Interviewer: The target is dihydrofolate reductase from Corynebacterium: MKGAIWAQSVDGVIGNGKAMPWHVPEDLAHFKEVTMGSPVVMGRRTWESLPARFRPLPGRENFVLSRSQPGDWSAGATVISDLVNAPVHDAWVIGGGQVYAATLGHVNRLEITVMDANVASFYGEDAVFAPNIPRGFSRVRETEWMTSTDGHLILPGRGPSELPLKYKFLTYERKDAA

The starting minibinder is: DEEEEEIAEALISLFEEGDEYDVFRILIISFDKEEVEELFRAFLKRFKKKGNSRLSRFFKRIFRFFRKR

In silico complex, binder last:
């Protein structure tokens, strides 16, 4: 596969299985720019987190990694049970946490957004963490910290934060990947 | 055109019942600038009947973001 893409807090949280703890328009645009025109691979929970009327993600062939049979739940996507026989050579893995863990051995590039916040304590046991980056990846790009114009934390039981949210982009590539 | 009205109605429903962040997210990740402008005009037609300051603030944020891009 081409790569995996995710956003995480400094303390490694990517969400709670339902939502991300932030709204950062620049990261949403980054996600679109990276994935547009390529296939995307996701888990069923991530697929179902998209509102039904806005599935599949347009301009991208949508694959769902699941052992379940295709059905009404997967309309608009191709369900795959494993990566070996699937046409996902140029695909981006877009989540969730279990799918990242299962797929990182097959990707050559990581596009990671870091949100300048610690949020794990607000989620407790519900926190879903970014995967460990496998050995063999090197960081090849790191931007400066940037301030999101309208970005905010969205924490459980709280309103949007008042403080500006900073973010940066990291790119990792597998060593000896051509 | 009927498809565009259905999309706009679905987004309006999400806006009214859900977090406007979800609508913002969908607009960014699923549509290009030109498509968002068309959907914005559809939003104006439907929301103009209701007079909604929340809508005005939402569009300010959307246009500010797309102006930068």
């Amino acid at each position: 596969m081409k790569g995996a893409i995710w956003a995480q807090s400094v303390d490694g949280v990517i969400g709670n299985g339902k939502a991300m703890p932030w709204h950062v328009p620049e990261d949403l645009a980054h996600f679109k720019e990276v994935t547009m025109g390529s296939p995307v691979v996701m888990g069923r929970r991530t697929w179902e987190s998209l509102p039904a009327r806005f599935r599949p993600l347009p301009g991208r062939e949508n694959f769902v990694l699941s052992r379940s049979q295709p059905g009404d739940w997967s309309a608009g996507a191709t369900v795959i049970s494993d990566l070996v026989n699937a046409p996902v050579h140029d695909a981006w893995v877009i989540g969730g946490g279990q799918v990242y863990a299962a797929t990182l051995g097959h990707v050559n590039r990581l596009e990671i957004t870091v949100m300048d916040a610690n949020v794990a304590s607000f989620y407790g046991e519900d926190a879903v963490f970014a995967p460990n980056i496998p050995r063999g990846f090197s960081r090849v790009r790191e931007t400066e910290w940037m301030t999101s114009t309208d970005g905010h934390l969205i924490l459980p039981g709280r309103g949007p934060s008042e403080l500006p949210l900073k973010y940066k982009f990291l790119t990792y590539e597998r060593k000896d990947a051509a | 055109d009927e498809e565009e009205e259905e999309i706009a109605e679905a987004l309006i429903s999400l806006f009214e019942e859900g977090d406007e962040y979800d609508v913002f997210r969908i607009l960014i990740i699923s549509f290009d600038k030109e498509e968002v402008e068309e959907l914005f005009r559809a939003f104006l037609k439907r929301f103009k009947k209701k007079g909604n300051s929340r809508l005005s603030r939402f569009f300010k944020r959307i246009f500010r973001f797309f102006r930068k891009r």

Designer: Every structure and binding outcome here is a computed prediction, not a measurement.

Interviewer: What do the binder mutations R25A and F65E do?

Designer: Predicted binding is weaker. Ala25 still touches target Leu28, but position 65, in helix 4, gives up its packing on target Pro25, Glu26 and Ala29. Its new negative charge sits near target Asp150, probably causing repulsion.

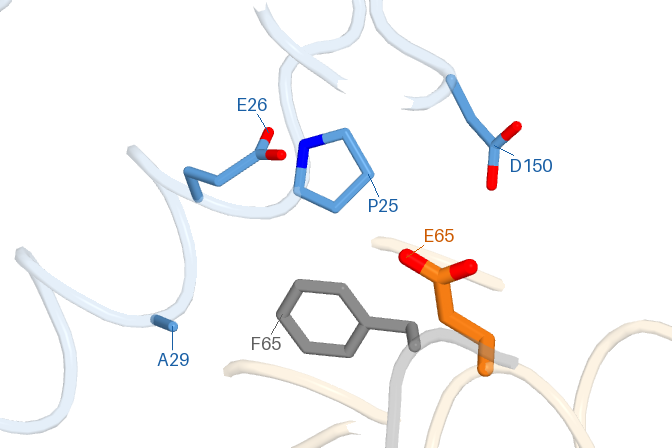
F65E near target Pro25, Glu26, Ala29 and Asp150, with the old side chain gray, the new orange and the target blue. These views use one predicted model apiece and draw its polar contacts as dashes; the discussion ignores those that don't recur across predictions.

Interviewer: And E6Q, F24N and I28T?

Designer: The predicted effect is strongly negative, with no reliable binding pose. In helix 2, Phe24 and Ile28 had covered the target's His23, Pro25, Leu28 and Ala29. Smaller polar residues may suit that patch poorly.

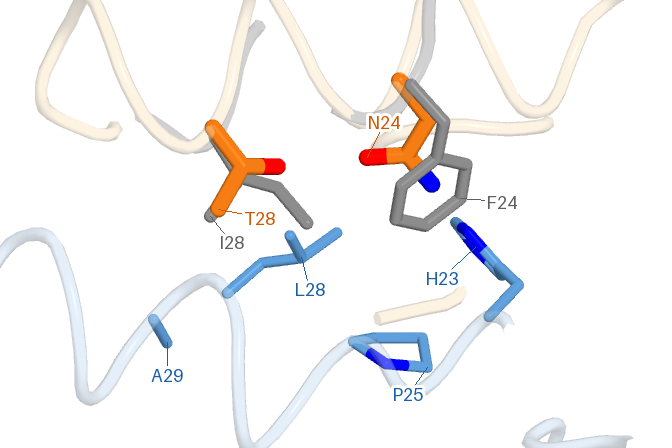
I28T and F24N beside target His23, Pro25, Leu28 and Ala29.

Interviewer: What about A10D, F24Y and I28V?

Designer: This is expected to be a stronger binder and becomes the current lead. Asp10, in helix 1, keeps alanine's packing on target Arg53 and Phe54 and adds a salt bridge to that arginine. Tyr24 and Val28 preserve their predecessors' contacts. The charge pair is a plausible cause, though it isn't isolated.

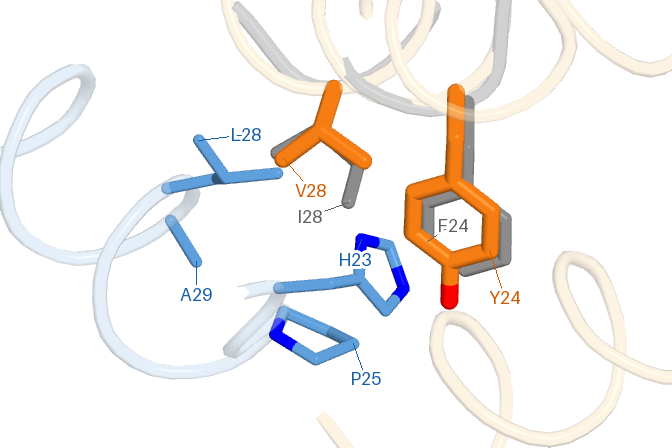
I28V and F24Y with target His23, Pro25, Leu28 and Ala29.

Interviewer: How do D10V, L14Y and R25L fare?

Designer: They are predicted to be very damaging, and the complex becomes uncertain. Valine cannot form the salt bridge to target Arg53, and tyrosine may crowd the space by target Pro51 and Phe54 where Leu14 sat.

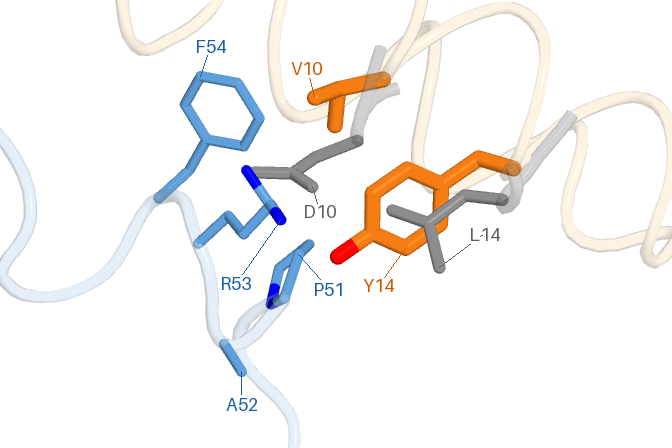
D10V and L14Y near target Pro51, Arg53 and Phe54.

Interviewer: Next, D22L, R25K and R69Q?

Designer: The predicted effect is positive, so this is now the current lead. Asp22 had no stable partner, whereas leucine packs on target Pro51, a sensible nonpolar match. Lys25 stays against target Leu28. Gln69 gives up a salt bridge to target Glu33, while binder Val28 and Lys68 gain hydrogen bonds to target Lys32 and Thr149, respectively.

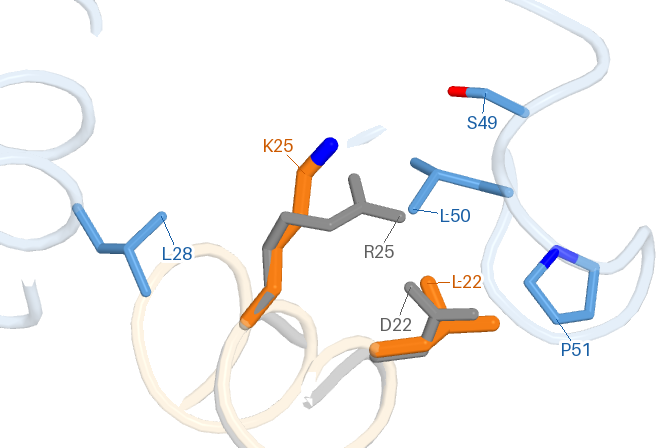
R25K and D22L beside target Leu28 and Pro51.

Interviewer: What happens with L11H, Y24H and F65L?

Designer: Predicted binding is much weaker, without a trustworthy pose. Leu11 had rested on target Phe54, and both Tyr24 and Phe65 on target Pro25. Polar histidines and a smaller leucine may cover these surfaces less well.

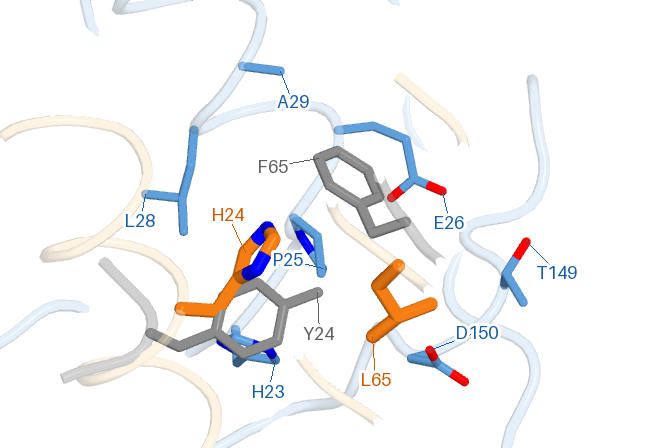
Y24H and F65L, overlaid on the earlier pose, near target His23, Pro25, Glu26 and Ala29.

Interviewer: And Y21L, V28L and F65Y?

Designer: Expect a far weaker binder. In helix 2, Tyr21 had packed on target His23, His152 and Ile154 and hydrogen-bonded to His152; leucine retains only His23. Leu28 and Tyr65 in the binder both lose target Ala29, and Tyr65's new hydrogen bond to target Asp150 apparently cannot compensate.

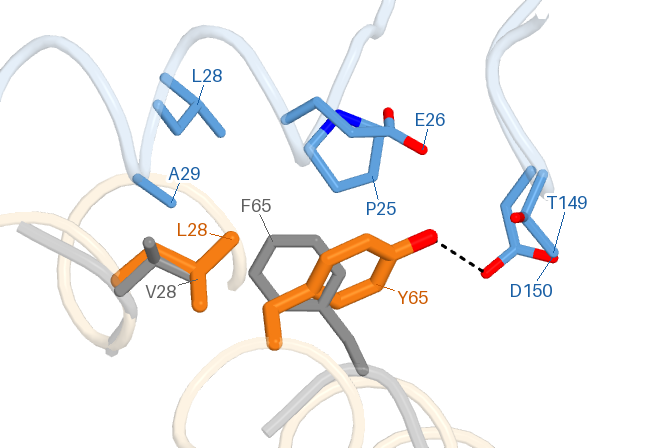
F65Y and V28L with target Pro25, Leu28, Ala29 and Asp150.

Interviewer: What about Y21F, Y24F and Q69F?

Designer: Their predicted effect is negative, although each phenylalanine adds packing, on target Pro160, Leu28 and Glu26, respectively. Phe21 lacks the hydroxyl to bond with target His152, and binder Val28 slips off target Ala29. Those losses may outweigh the gains.

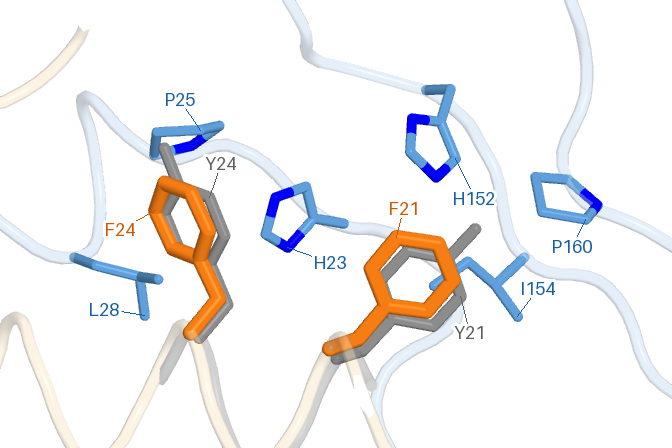
Y21F and Y24F among target His23, Pro25, Leu28, His152 and Pro160.

Interviewer: How about L22Y and F31V?

Designer: The pair is predicted to be highly damaging. Tyr22 keeps target Pro51 and hydrogen-bonds to the backbone of target Ser49, while Val31, in a loop, gains target Phe54. However, binder Val28, Ile29 and Phe65 each lose some packing, suggesting a less favorable seating.

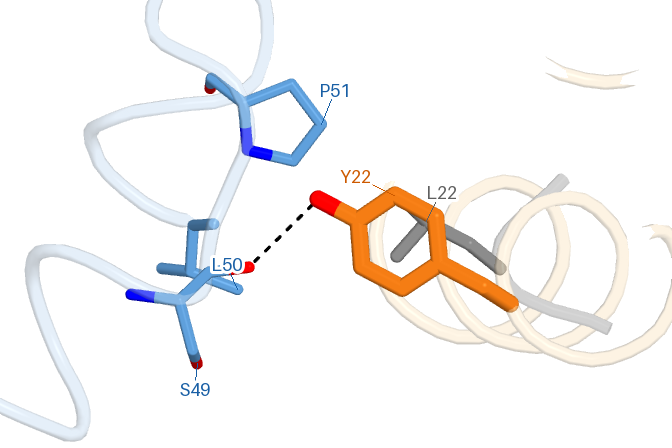
L22Y beside target Ser49, Leu50 and Pro51.

Interviewer: And I7P, K25N and I26K?

Designer: Predicted binding is far weaker, and no dependable pose emerges. Ile7 and Ile26 both lay against target Phe54, with Ile26 also on target Pro51. Proline may disrupt helix 1, and lysine brings charge to a nonpolar contact.

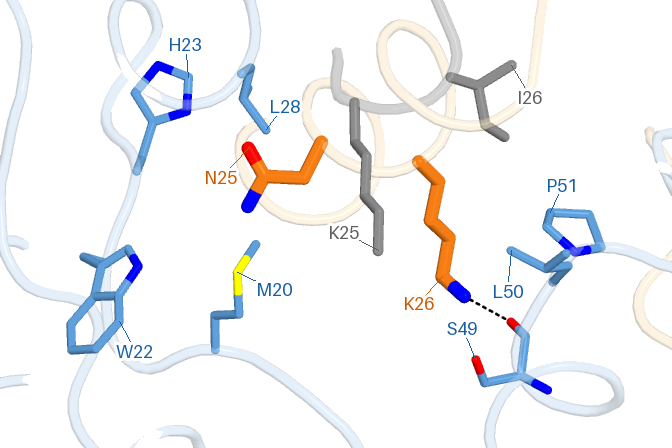
I26K and K25N near target Leu28, Leu50 and Pro51.

Interviewer: What of I7L, K25F and I26K?

Designer: Again the predicted effect is strongly negative and the pose unresolved. This happens without proline, which casts suspicion on the shared I26K, although both steps also replace Lys25.

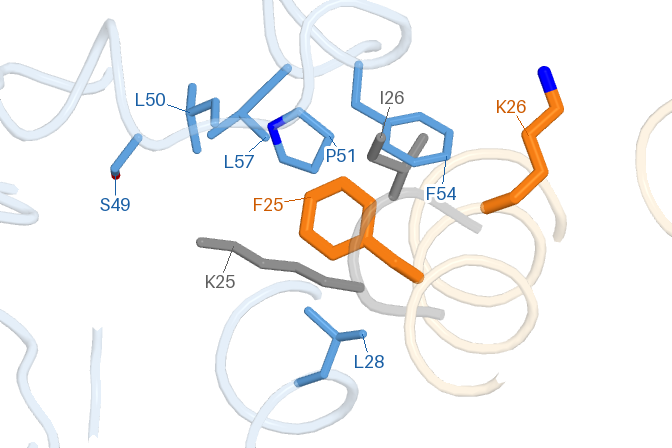
K25F and I26K near target Leu28, Pro51 and Phe54.

Interviewer: What do I7K and G51L do?

Designer: They are predicted to be advantageous, and the current lead takes both. Lys7 keeps isoleucine's contact with target Phe54 and also packs on target Arg53, presumably through its long hydrocarbon stem. Binder Phe31 now reaches Phe54 too. Loop position 51 has no steady target contact before or after, so any contribution is probably indirect.

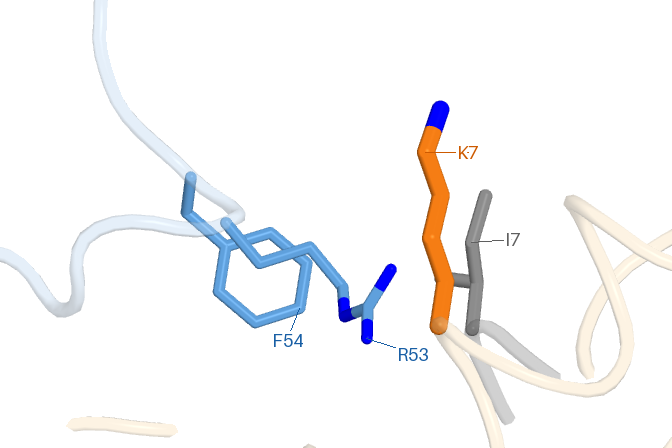
I7K with target Arg53 and Phe54.

Interviewer: And Y21N with F58L?

Designer: This is expected to be a much weaker binder. Asn21 keeps the hydrogen bond to target His152 but no longer packs against it, so the bond alone may be insufficient. Position 58 makes no steady target contact either way, though shrinking it could unsettle the fold.

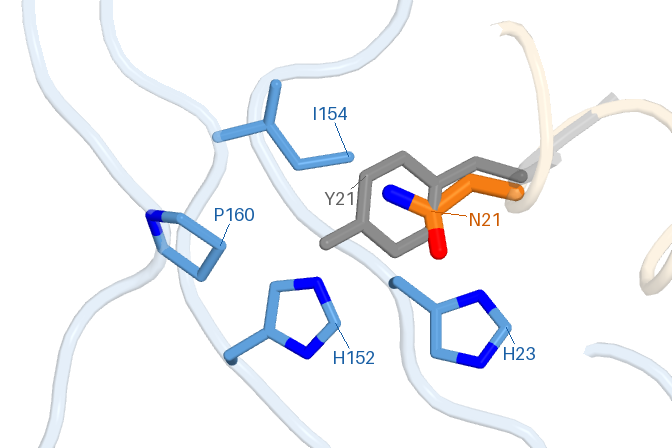
Y21N beside target His23, His152 and Ile154.

Interviewer: How do E6K, K7V and K25F fare?

Designer: Predicted binding is weaker. In the current lead, Glu6 forms a salt bridge with target Arg53, which lysine cannot replace. Val7 also loses Arg53, keeping only target Phe54, while Phe25 stays on target Leu28.

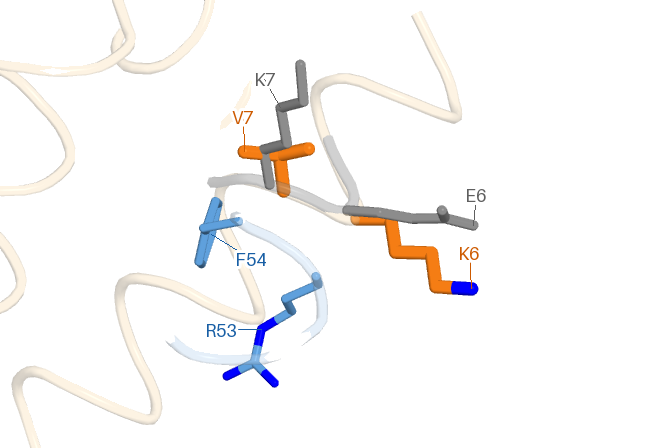
K7V and E6K by target Arg53 and Phe54.

Interviewer: What about I29D and F65I?

Designer: They are predicted to be severely damaging. Ile29, in helix 2, had packed on target Leu28, Phe31 and Leu57. Aspartate trades that for a salt bridge to target Arg60, probably a poor exchange in such a hydrophobic spot. Ile65 retains only target Pro25, and binder Tyr21 loses target His152.

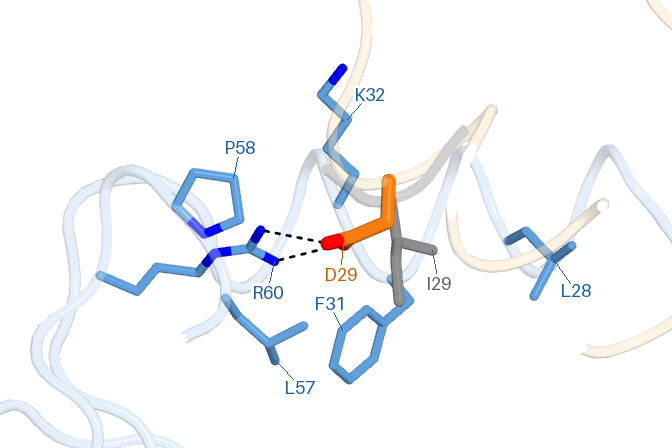
I29D among target Leu28, Phe31, Leu57 and Arg60.

Interviewer: And E6R, Y24Q and F31M?

Designer: The predicted effect is negative. Arg6 places a positive charge beside target Arg53, replacing attraction with likely repulsion, and Met31 loses target Phe54. Gln24 keeps its packing and adds a hydrogen bond to target His23, so it may not be the cause.

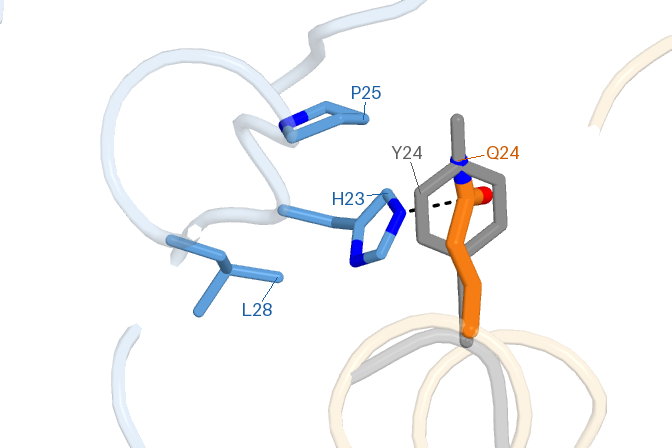
Y24Q with target His23, Pro25 and Leu28.

Interviewer: What happens with D10N, F31V and K68P?

Designer: Expect a far weaker binder, with no convincing pose. Asn10 lacks the charge to pair with target Arg53, valine replaces a ring that lay on target Phe54, and proline may distort the end of helix 4. Their effects cannot be separated.

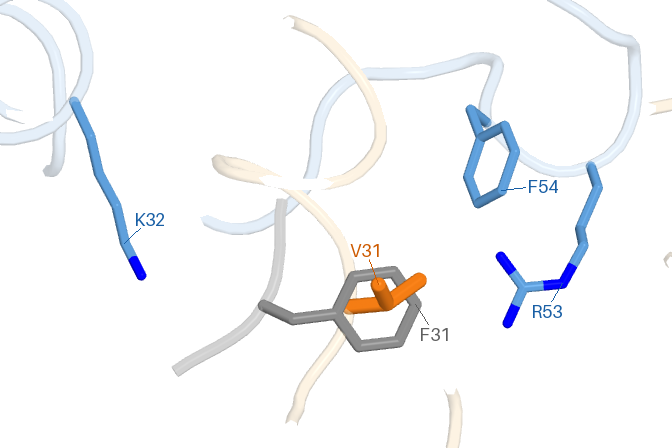
F31V near target Lys32, Arg53 and Phe54.

Interviewer: And L11Q, Y21R and Y24W?

Designer: Predicted binding is much weaker, and the binder's placement is uncertain. Glutamine puts a polar group where leucine met target Phe54, arginine removes the ring beside target His152, and tryptophan may be too bulky by target His23 and Pro25.

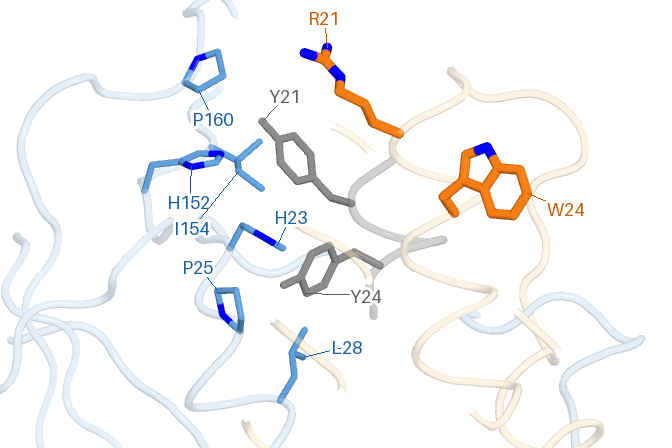
Y21R and Y24W, overlaid on the earlier pose, near target His23, Pro25, His152 and Ile154.

Interviewer: Which design comes out best?

Designer: The current lead, carrying I7K, A10D, D22L, F24Y, R25K, I28V, G51L and R69Q. It has a confidently modelled interface and is predicted to bind far more strongly than the start: DEEEEEKAEDLISLFEEGDEYLVYKILVISFDKEEVEELFRAFLKRFKKKLNSRLSRFFKRIFRFFRKQ

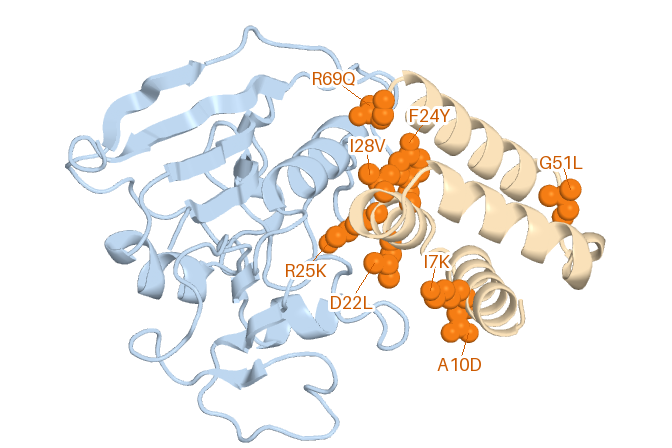
The final complex, with the target pale blue, the binder pale orange and the changed side chains as orange spheres.

Interviewer: What does this target want from a binder?

Designer: The predictions favor a nonpolar center with specific polar contacts around it, though mutations always come in groups, so individual preferences are inferred. In the center, keep binder Ile29 on target Leu28, Phe31 and Leu57; Leu22 and Ile26 on target Pro51; and Leu11, Ile26 and Phe31 on target Phe54. Along the target helix bearing Pro25 and Ala29, they favor binder Tyr24, a compact hydrophobic residue at 28, and Phe65.

Target Arg53 suits acidic residues at binder positions 6 and 10, with Lys7 packed alongside. Target His152 suits Tyr21, which offers both a ring and a hydrogen bond. Avoid charge at binder positions 26 and 29, positive charge at 6, negative charge at 65, and proline within the helices. Be wary of any new polar bond that costs established packing.